# Reshaping a minibinder for an AbiEii/AbiGii family toxin

The target is a nucleotidyl transferase AbiEii/AbiGii toxin family protein from a Deltaproteobacteria bacterium.

Target sequence: MKQTLQVINQLEKEGIIKTYAMGGATALLFYTEPALTFDIDIFIFLPESQQKNSLINLSPLYQALEKKGYSSKKEHILIEGIAVQFIPAYNALVTEAVQKATKKNYEVLEIKVLSLEYLLAIMLDTNRPKDRERINYLIKETNYSSEVLRDILKDHSLIKKWENNFGKI

Starting minibinder: SILEELKKLLKMAKESEGDDYFEPYKEFFERLLESGELSDYESMFEDYARNKIRPLYEMNEKDRRKMVKKILEELIKELQ

The predicted pose of the binder on its target:
Amino acid sequence: MKQTLQVINQLEKEGIIKTYAMGGATALLFYTEPALTFDIDIFIFLPESQQKNSLINLSPLYQALEKKGYSSKKEHILIEGIAVQFIPAYNALVTEAVQKATKKNYEVLEIKVLSLEYLLAIMLDTNRPKDRERINYLIKETNYSSEVLRDILKDHSLIKKWENNFGKI
Amino acid sequence: SILEELKKLLKMAKESEGDDYFEPYKEFFERLLESGELSDYESMFEDYARNKIRPLYEMNEKDRRKMVKKILEELIKELQ
């Protein structure tokens, strides 16, 4: 994992990505005891030159990774033995989540990680069965701020969706 | 033609219920990759076919449909 995260930090340093935050199931290792998948989800902002009318061009990112010796397999790219998925910030919720990402240490590396409350909000927004299972686990196993989460859900019209699945917030 | 297929996919994305449009969308781009037909088109088609299918899965249904429609509209515009 360390070597993979070094590559991600280098992509940001080189300006290949504007910024990033780790999300998805692997980000949970910063908030609770790991019982996690091995895929890494990296939410990104691309340089403005690659963002035009809602059409986001990921080819420069993948070309840069190929030059570094990393190859694609279907929808993932293997970076130092770990499958990585790059996810552009595609709506207001994810954009806000990345903008407000927190800095965490993985060993000696500083990385950016989505906050626990934004992880919960994004999982609720996608609402797949595995997302609901993860939310149930995190409600029980973490010290998320219900006040912060409620404000996020309110700002993104997710209060009713949360209450329908998990009760009053 | 590719243009006519893109127009059919756009119509499906506008008119279908739920995710019914999305499997034909994926199959179209996978077929273009497998056939080698992408060699005649700009890197934008290749990017959507190789790099963008998985991120669309990670979106909620509403944002996925919106993004698919925008992608198809831009590609149709590029071919006209």

All structures and effects here are computed, by comparing predicted interfaces, and none is measured.

## The third helix and the loop after it

The first design carries Met59→Ile, and it is predicted to bind far more loosely than its parent, the starting sequence. Met59 sits in a binder loop and rests on the target's Tyr90. With isoleucine, the model cannot place the binder reliably, perhaps because branching so near the backbone suits this loop poorly.

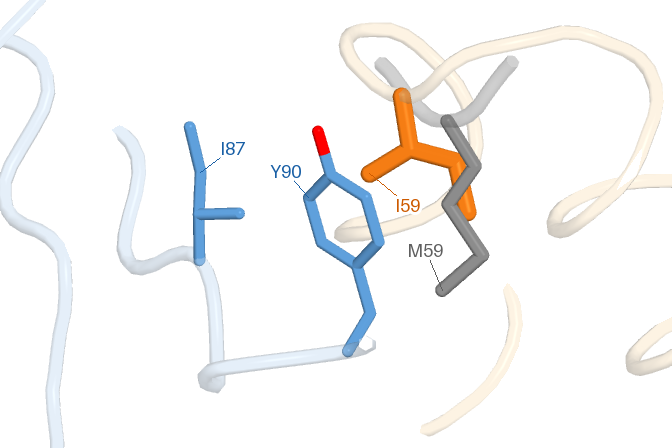
Met59→Ile beside the target's Ile87 and Tyr90, with the old side chain gray, the new one orange and target residues blue. In every panel, a dashed line is a polar contact in that particular model; the text goes by what most predictions agree on, which may be fewer bonds.

The Glu58→Tyr variant is predicted to bind worse. In the binder's third helix, Glu58 forms a salt bridge with the target's Arg128, though it also lies near the like-charged Asp41. Tyrosine removes the charge behind both interactions, but no dependable complex emerges to show what the ring does.

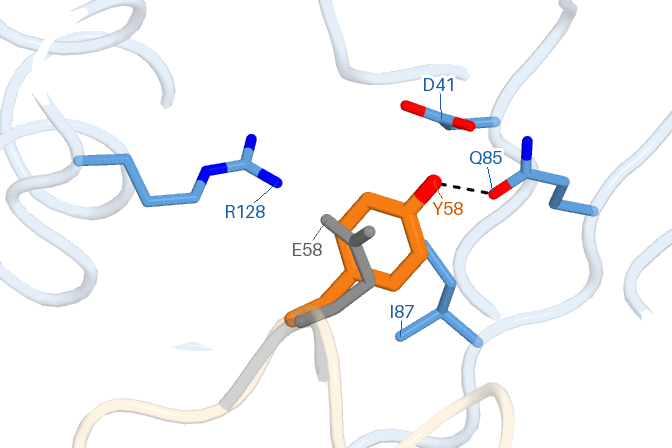
Glu58→Tyr near the target's Asp41, Gln85, Ile87 and Arg128.

Arg50→Tyr, in the same helix, leaves predicted binding about as it is. Arginine has no stable partner, whereas tyrosine leans on the target's Lys74. Meanwhile, binder Lys52 loses a hydrogen bond and Asn51 gains one, so the changes may cancel. The parent stays.

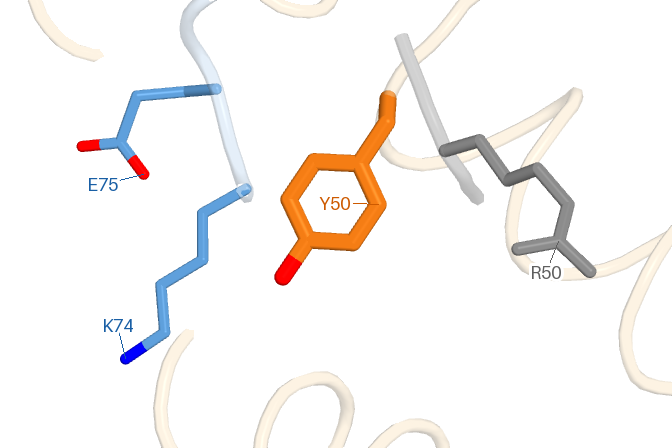
Arg50→Tyr with the target's Lys74 and Glu75.

For Ser1→Gly, Asn51→Tyr, Arg54→Lys and Glu58→Tyr together, the model expects binding to rise. Lys54 gives up arginine's contacts with the target's Glu75 and His76 and forms a salt bridge with Asp41. Tyr58 hydrogen-bonds to that same aspartate and settles against the target's Phe43, Ile87 and Tyr90. Tyr51 keeps asparagine's partners, the target's Leu58 and Tyr62, while Gly1 makes no lasting contact.

Since Tyr58 alone was unfavorable, its effect seems to depend on its neighbors, though no one substitution can take the credit. All four pass into the new parent.

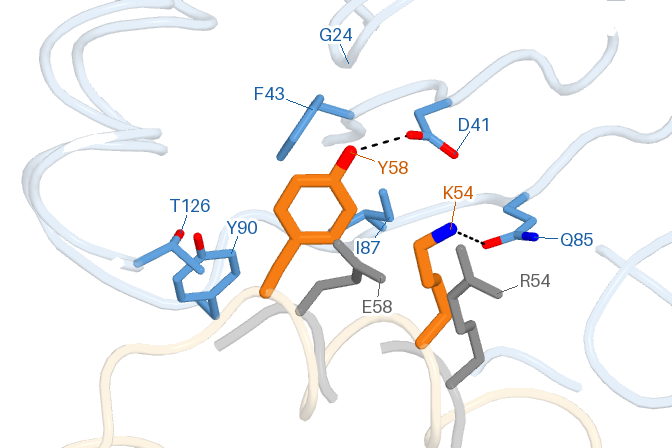
Glu58→Tyr and Arg54→Lys among the target's Asp41, Phe43, Gln85, Ile87 and Tyr90.

Next comes Pro55→Met, giving a binder predicted to be far tighter than the parent. Proline touches the target's Ile87 and Pro88; methionine keeps both and reaches Tyr90, while binder Tyr58 adds a contact with the target's Ile122. A long, flexible, nonpolar side chain plausibly fills this hydrophobic patch better, and it restores the backbone NH that proline denies a helix. Met55 is carried forward.

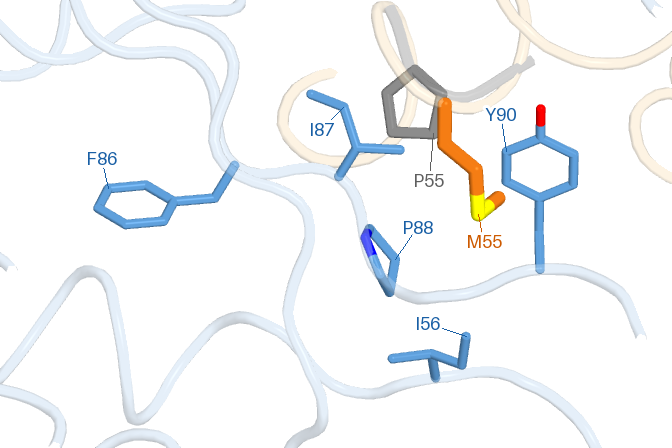
Pro55→Met with the target's Ile56, Ile87, Pro88 and Tyr90.

## Across the third and fourth helices

The variant with Arg50→Lys, Tyr51→Phe, Ile53→Leu and Arg64→Met is predicted to bind worse. Lys50 gains hydrogen bonds to the target's Ser72 and Glu75, and Met64 removes a positive charge near Arg128. However, Phe51 loses touch with the target's Ser59, and Leu53 only grazes Glu75, where isoleucine sat firmly. Those losses may outweigh the gains.

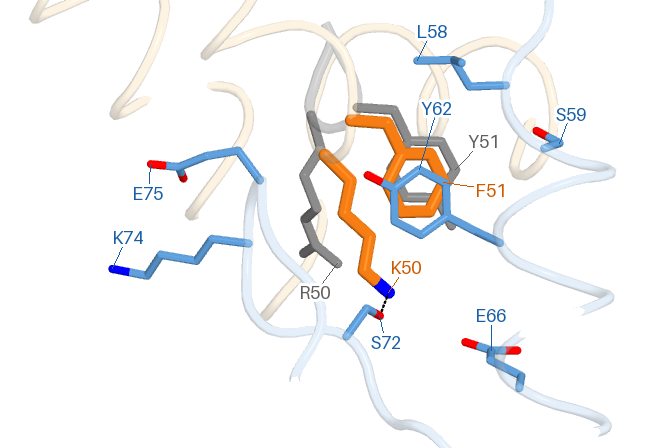
Tyr51→Phe and Arg50→Lys near the target's Leu58, Ser59, Tyr62, Ser72, Lys74 and Glu75.

Combining Asp47→Trp, Tyr58→Trp and Glu74→Met greatly weakens predicted binding. Trp47 lacks aspartate's hydrogen bonds to the backbone of the target's Leu58 and Ser59. Trp58 occupies tyrosine's pocket without bonding to the target's Asp41, which also loses its salt bridge with binder Lys54. Met74 still touches the target's Leu55. Extra bulk seems a poor trade for these polar links.

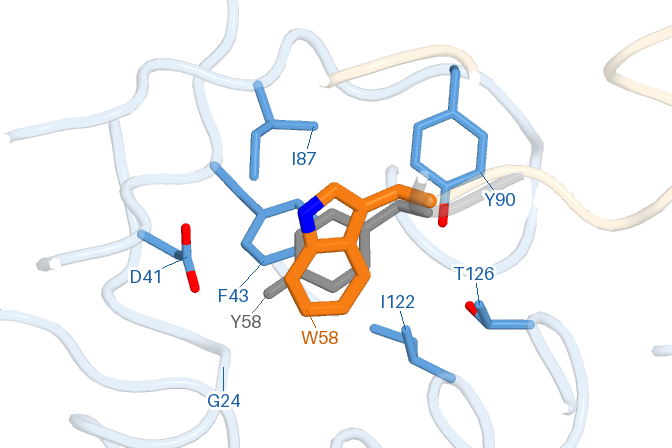
Tyr58→Trp among the target's Gly24, Asp41, Phe43, Ile87, Tyr90 and Ile122.

For Glu74→Asp, in the binder's fourth helix, the model expects binding to fall. Glutamate lies against the target's Leu55, while aspartate, one carbon shorter, has no consistent contact. Binder Asp47 and Lys54 also each lose a hydrogen bond. With the charge unchanged, reach or aspartate's weaker preference for helices may explain the drop.

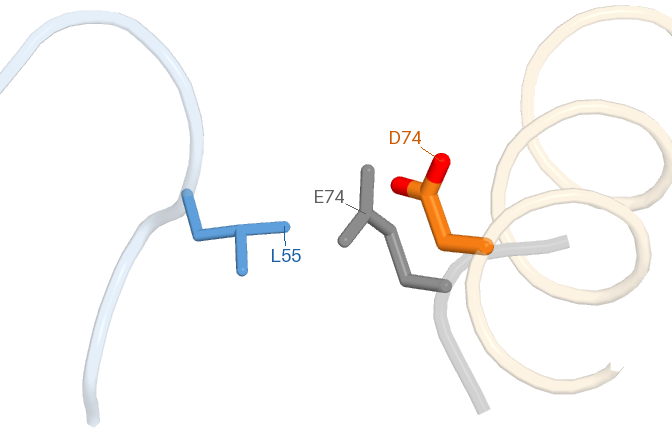
Glu74→Asp next to the target's Leu55.

Another design joins Tyr51→Lys, Lys52→Tyr, Met59→Leu and Glu74→Leu, and is predicted to be a much looser binder. Lys51 puts a charge against the target's Leu58 and Tyr62, which probably favor a ring, and Leu74 scarcely reaches Leu55. Yet Tyr52 preserves the hydrogen bond to the target's Ile56 backbone, and Leu59 stays on Tyr90. The contacts only partly explain so large a decline.

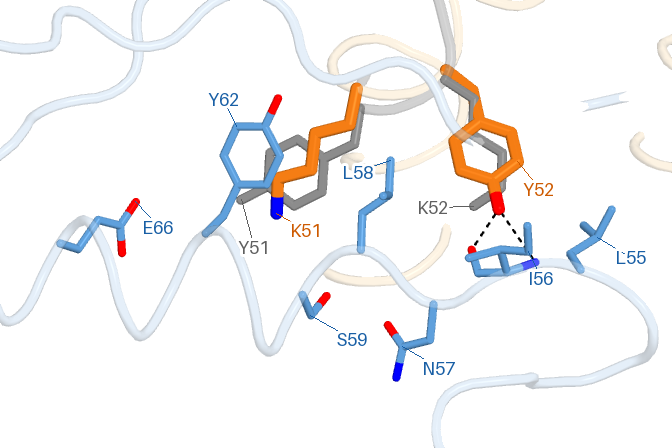
Tyr51→Lys and Lys52→Tyr along the target's Leu55, Ile56, Leu58 and Tyr62.

The variant with Arg50→Phe, Tyr57→Glu and Asn60→Met is predicted to bind far worse. In the parent, these residues meet the target's Lys74, Arg128 and Asp125, respectively. Methionine cannot reproduce asparagine's hydrogen bond to Asp125, but the new complex is too uncertain to single out a cause.

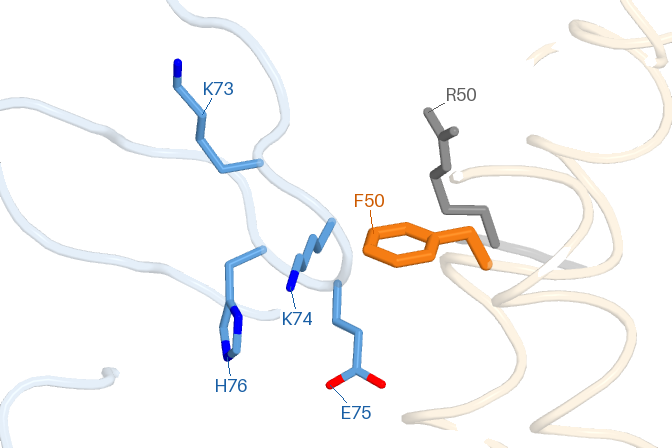
Arg50→Phe beside the target's Lys73, Lys74, Glu75 and His76.

## The rim of the interface

Glu30→Tyr, in the binder's second helix, leaves predicted binding essentially unchanged. Tyrosine keeps the contact with the target's Lys74 and replaces a repulsion from Glu75 with a hydrogen bond. Binder Asp47 and Lys54 each lose a hydrogen bond, possibly offsetting that gain, and the parent keeps Glu30.

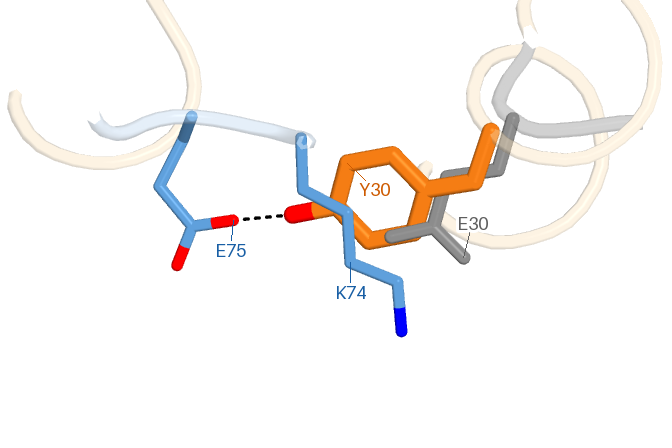
Glu30→Tyr with the target's Lys74 and Glu75.

For Lys52→Ala, Tyr57→His, Lys70→Arg and Glu74→Met, the model expects binding to drop. The two lysines hydrogen-bond to the backbone of a target loop, at Ile56 and Ser54, and neither replacement keeps its bond. His57 only brushes the target's Arg128, while Met74 stays on Leu55. A weaker hold on the loop is a plausible cause.

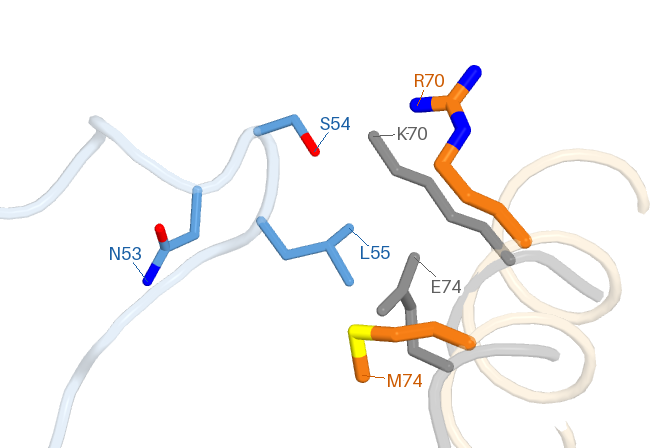
Lys70→Arg and Glu74→Met by the target's Asn53, Ser54 and Leu55.

With Arg50→Tyr, Asp63→Glu and Met67→Tyr, the resulting binder is predicted to be tighter than the parent. Aspartate at 63 has no regular partner, but the longer glutamate hydrogen-bonds to the target's Asn91, despite lying near Asp125. Methionine at 67 merely skims the target's Leu55, whereas tyrosine rests on it and bonds to the Ile56 backbone.

Tyr50 has little contact and made little difference on its own earlier, which points toward the other two without separating them. All three enter the new parent.

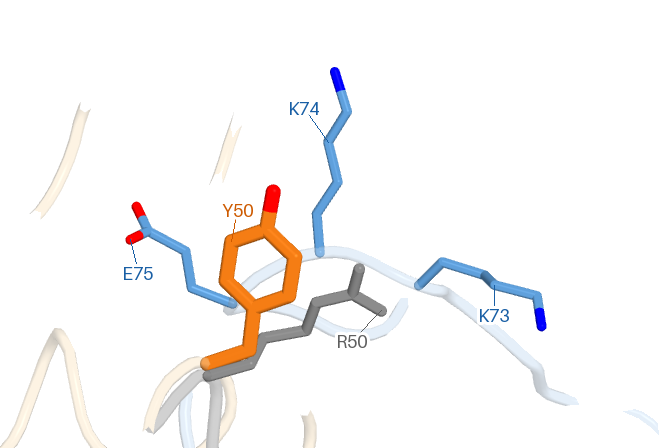
Arg50→Tyr near the target's Lys73, Lys74 and Glu75.

The variant with Ile53→Phe, Tyr57→Glu and Ile71→Leu is predicted to bind about as well, and the parent stays. Phe53 maintains the contact with the target's Glu75, and position 71 remains marginal. Glu57 leaves the target's Arg128 and sits near the like-charged Glu75, while binder Arg64 is no longer close to Arg128. This tolerance suggests that Glu57 alone does not explain the earlier uncertain complex.

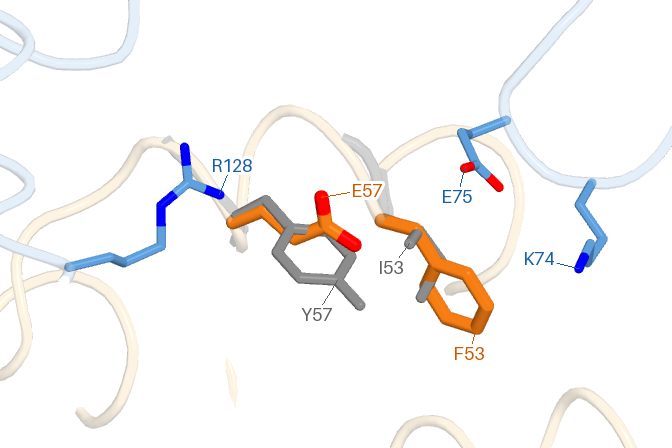
Tyr57→Glu and Ile53→Phe with the target's Lys74, Glu75 and Arg128.

## The Asp41 pocket and the flanking loops

Together, Tyr50→Ile, Tyr58→Val and Glu63→Gln weaken predicted binding. Ile50 picks up the target's Lys74, and Gln63 keeps the Asn91 bond without a repelling charge. Val58 retains its backbone hydrogen bonds but reaches none of the target's Asp41, Phe43, Ile87 or Ile122. The emptied pocket is the likeliest explanation.

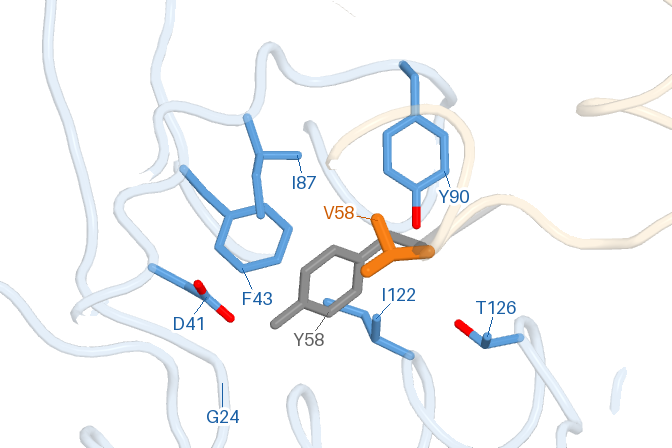
Tyr58→Val among the target's Asp41, Phe43, Ile87, Tyr90 and Ile122.

For Tyr48→Gln, Lys52→Asn and Ile71→Leu, the model expects binding to fall. Gln48 gives up tyrosine's contact with the target's Leu55, which Leu71, like isoleucine, hardly meets. Asn52 keeps the hydrogen bond to the target's Ile56 but no longer lies against that residue. This loop appears to reward nonpolar contact as well as hydrogen bonding.

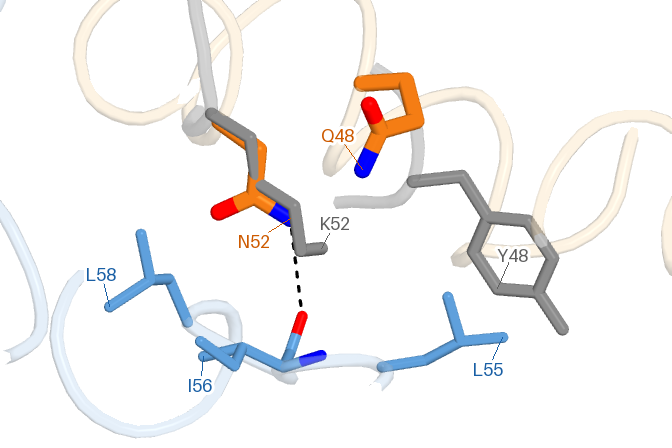
Lys52→Asn and Tyr48→Gln beside the target's Leu55, Ile56 and Leu58.

The design with Glu34→Pro, Tyr50→Phe, Arg64→Leu and Ile71→Gly is predicted to be a far looser binder. Proline removes the acid that pairs with the target's Lys74, while the other positions offered only glancing contact or repulsion. Proline and glycine may also destabilize the binder's second and fourth helices, though there is no trustworthy complex to inspect.

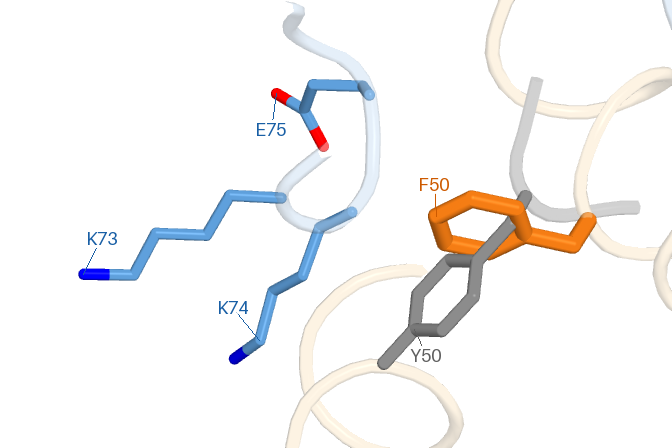
Tyr50→Phe near the target's Lys73, Lys74 and Glu75.

The variant with Glu34→Gln, Tyr50→Arg, Lys70→Tyr and Ile71→Trp is predicted to bind much worse. Gln34 loses the salt bridge to the target's Lys74, though Arg50 touches that lysine. Tyr70 drops the hydrogen bond to the target's Ser54, Trp71 makes only slight contact, and binder Tyr48 slips off the target's Leu55. The two bulky rings may unsettle this edge.

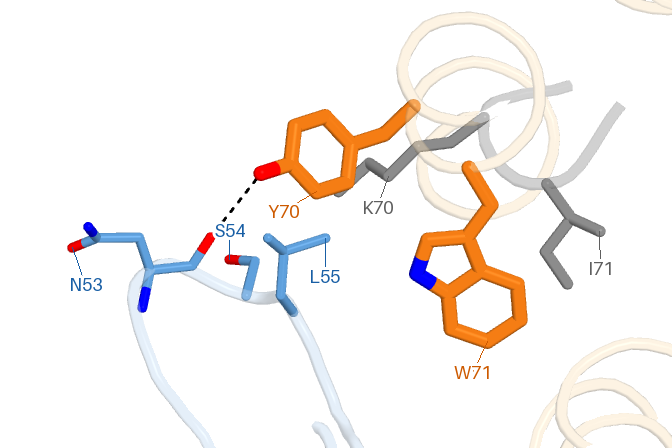
Lys70→Tyr and Ile71→Trp by the target's Asn53, Ser54 and Leu55.

## What this target wants

The best design carries Ser1→Gly, Arg50→Tyr, Asn51→Tyr, Arg54→Lys, Pro55→Met, Glu58→Tyr, Asp63→Glu and Met67→Tyr. It is predicted to bind far better than the start, with a confidently modelled interface.

Its sequence: GILEELKKLLKMAKESEGDDYFEPYKEFFERLLESGELSDYESMFEDYAYYKIKMLYYMNEKERRKYVKKILEELIKELQ

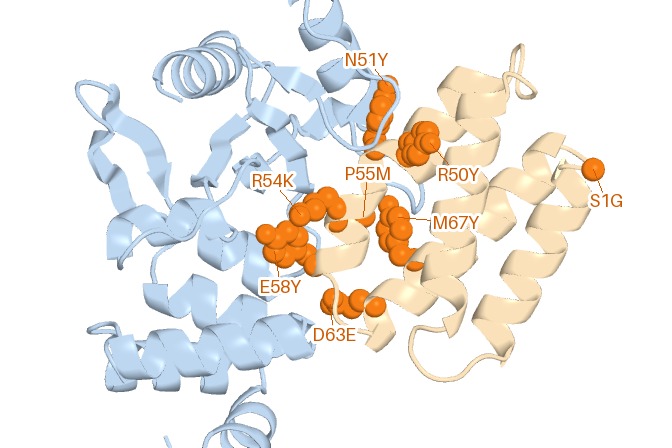
The whole final complex, with the target pale blue, the binder pale orange and side chains that differ from the start as orange spheres.

At the center, the predictions favor a flexible, nonpolar Met55 over the target's Ile87, Pro88 and Tyr90, the clearest gain from a single substitution. Beside it, they favor Tyr58 together with Lys54, so that a ring fills the pocket and both residues engage the target's Asp41. Binder Met59 adds cover for Tyr90.

Along the target's stretch from Ser54 to Tyr62, the predictions favor binder tyrosines at 48, 51 and 67 against the leucines, and the reach of Glu74. Binder Asp47, Lys52 and Lys70 supply hydrogen bonds to the target's backbone. Around the edge, binder Glu34, Asn60 and Glu63 pair with the target's Lys74, Asp125 and Asn91. Binder positions 30, 50, 53 and 57 tolerate some change.

The predictions argue against isoleucine at 59, aspartate at 74, and tyrosine at 58 without its accompanying substitutions. Less certainly, because the changes came in groups, they disfavor valine or tryptophan at 58, new prolines or glycines within helices, and trading hydrogen bonds for bulk.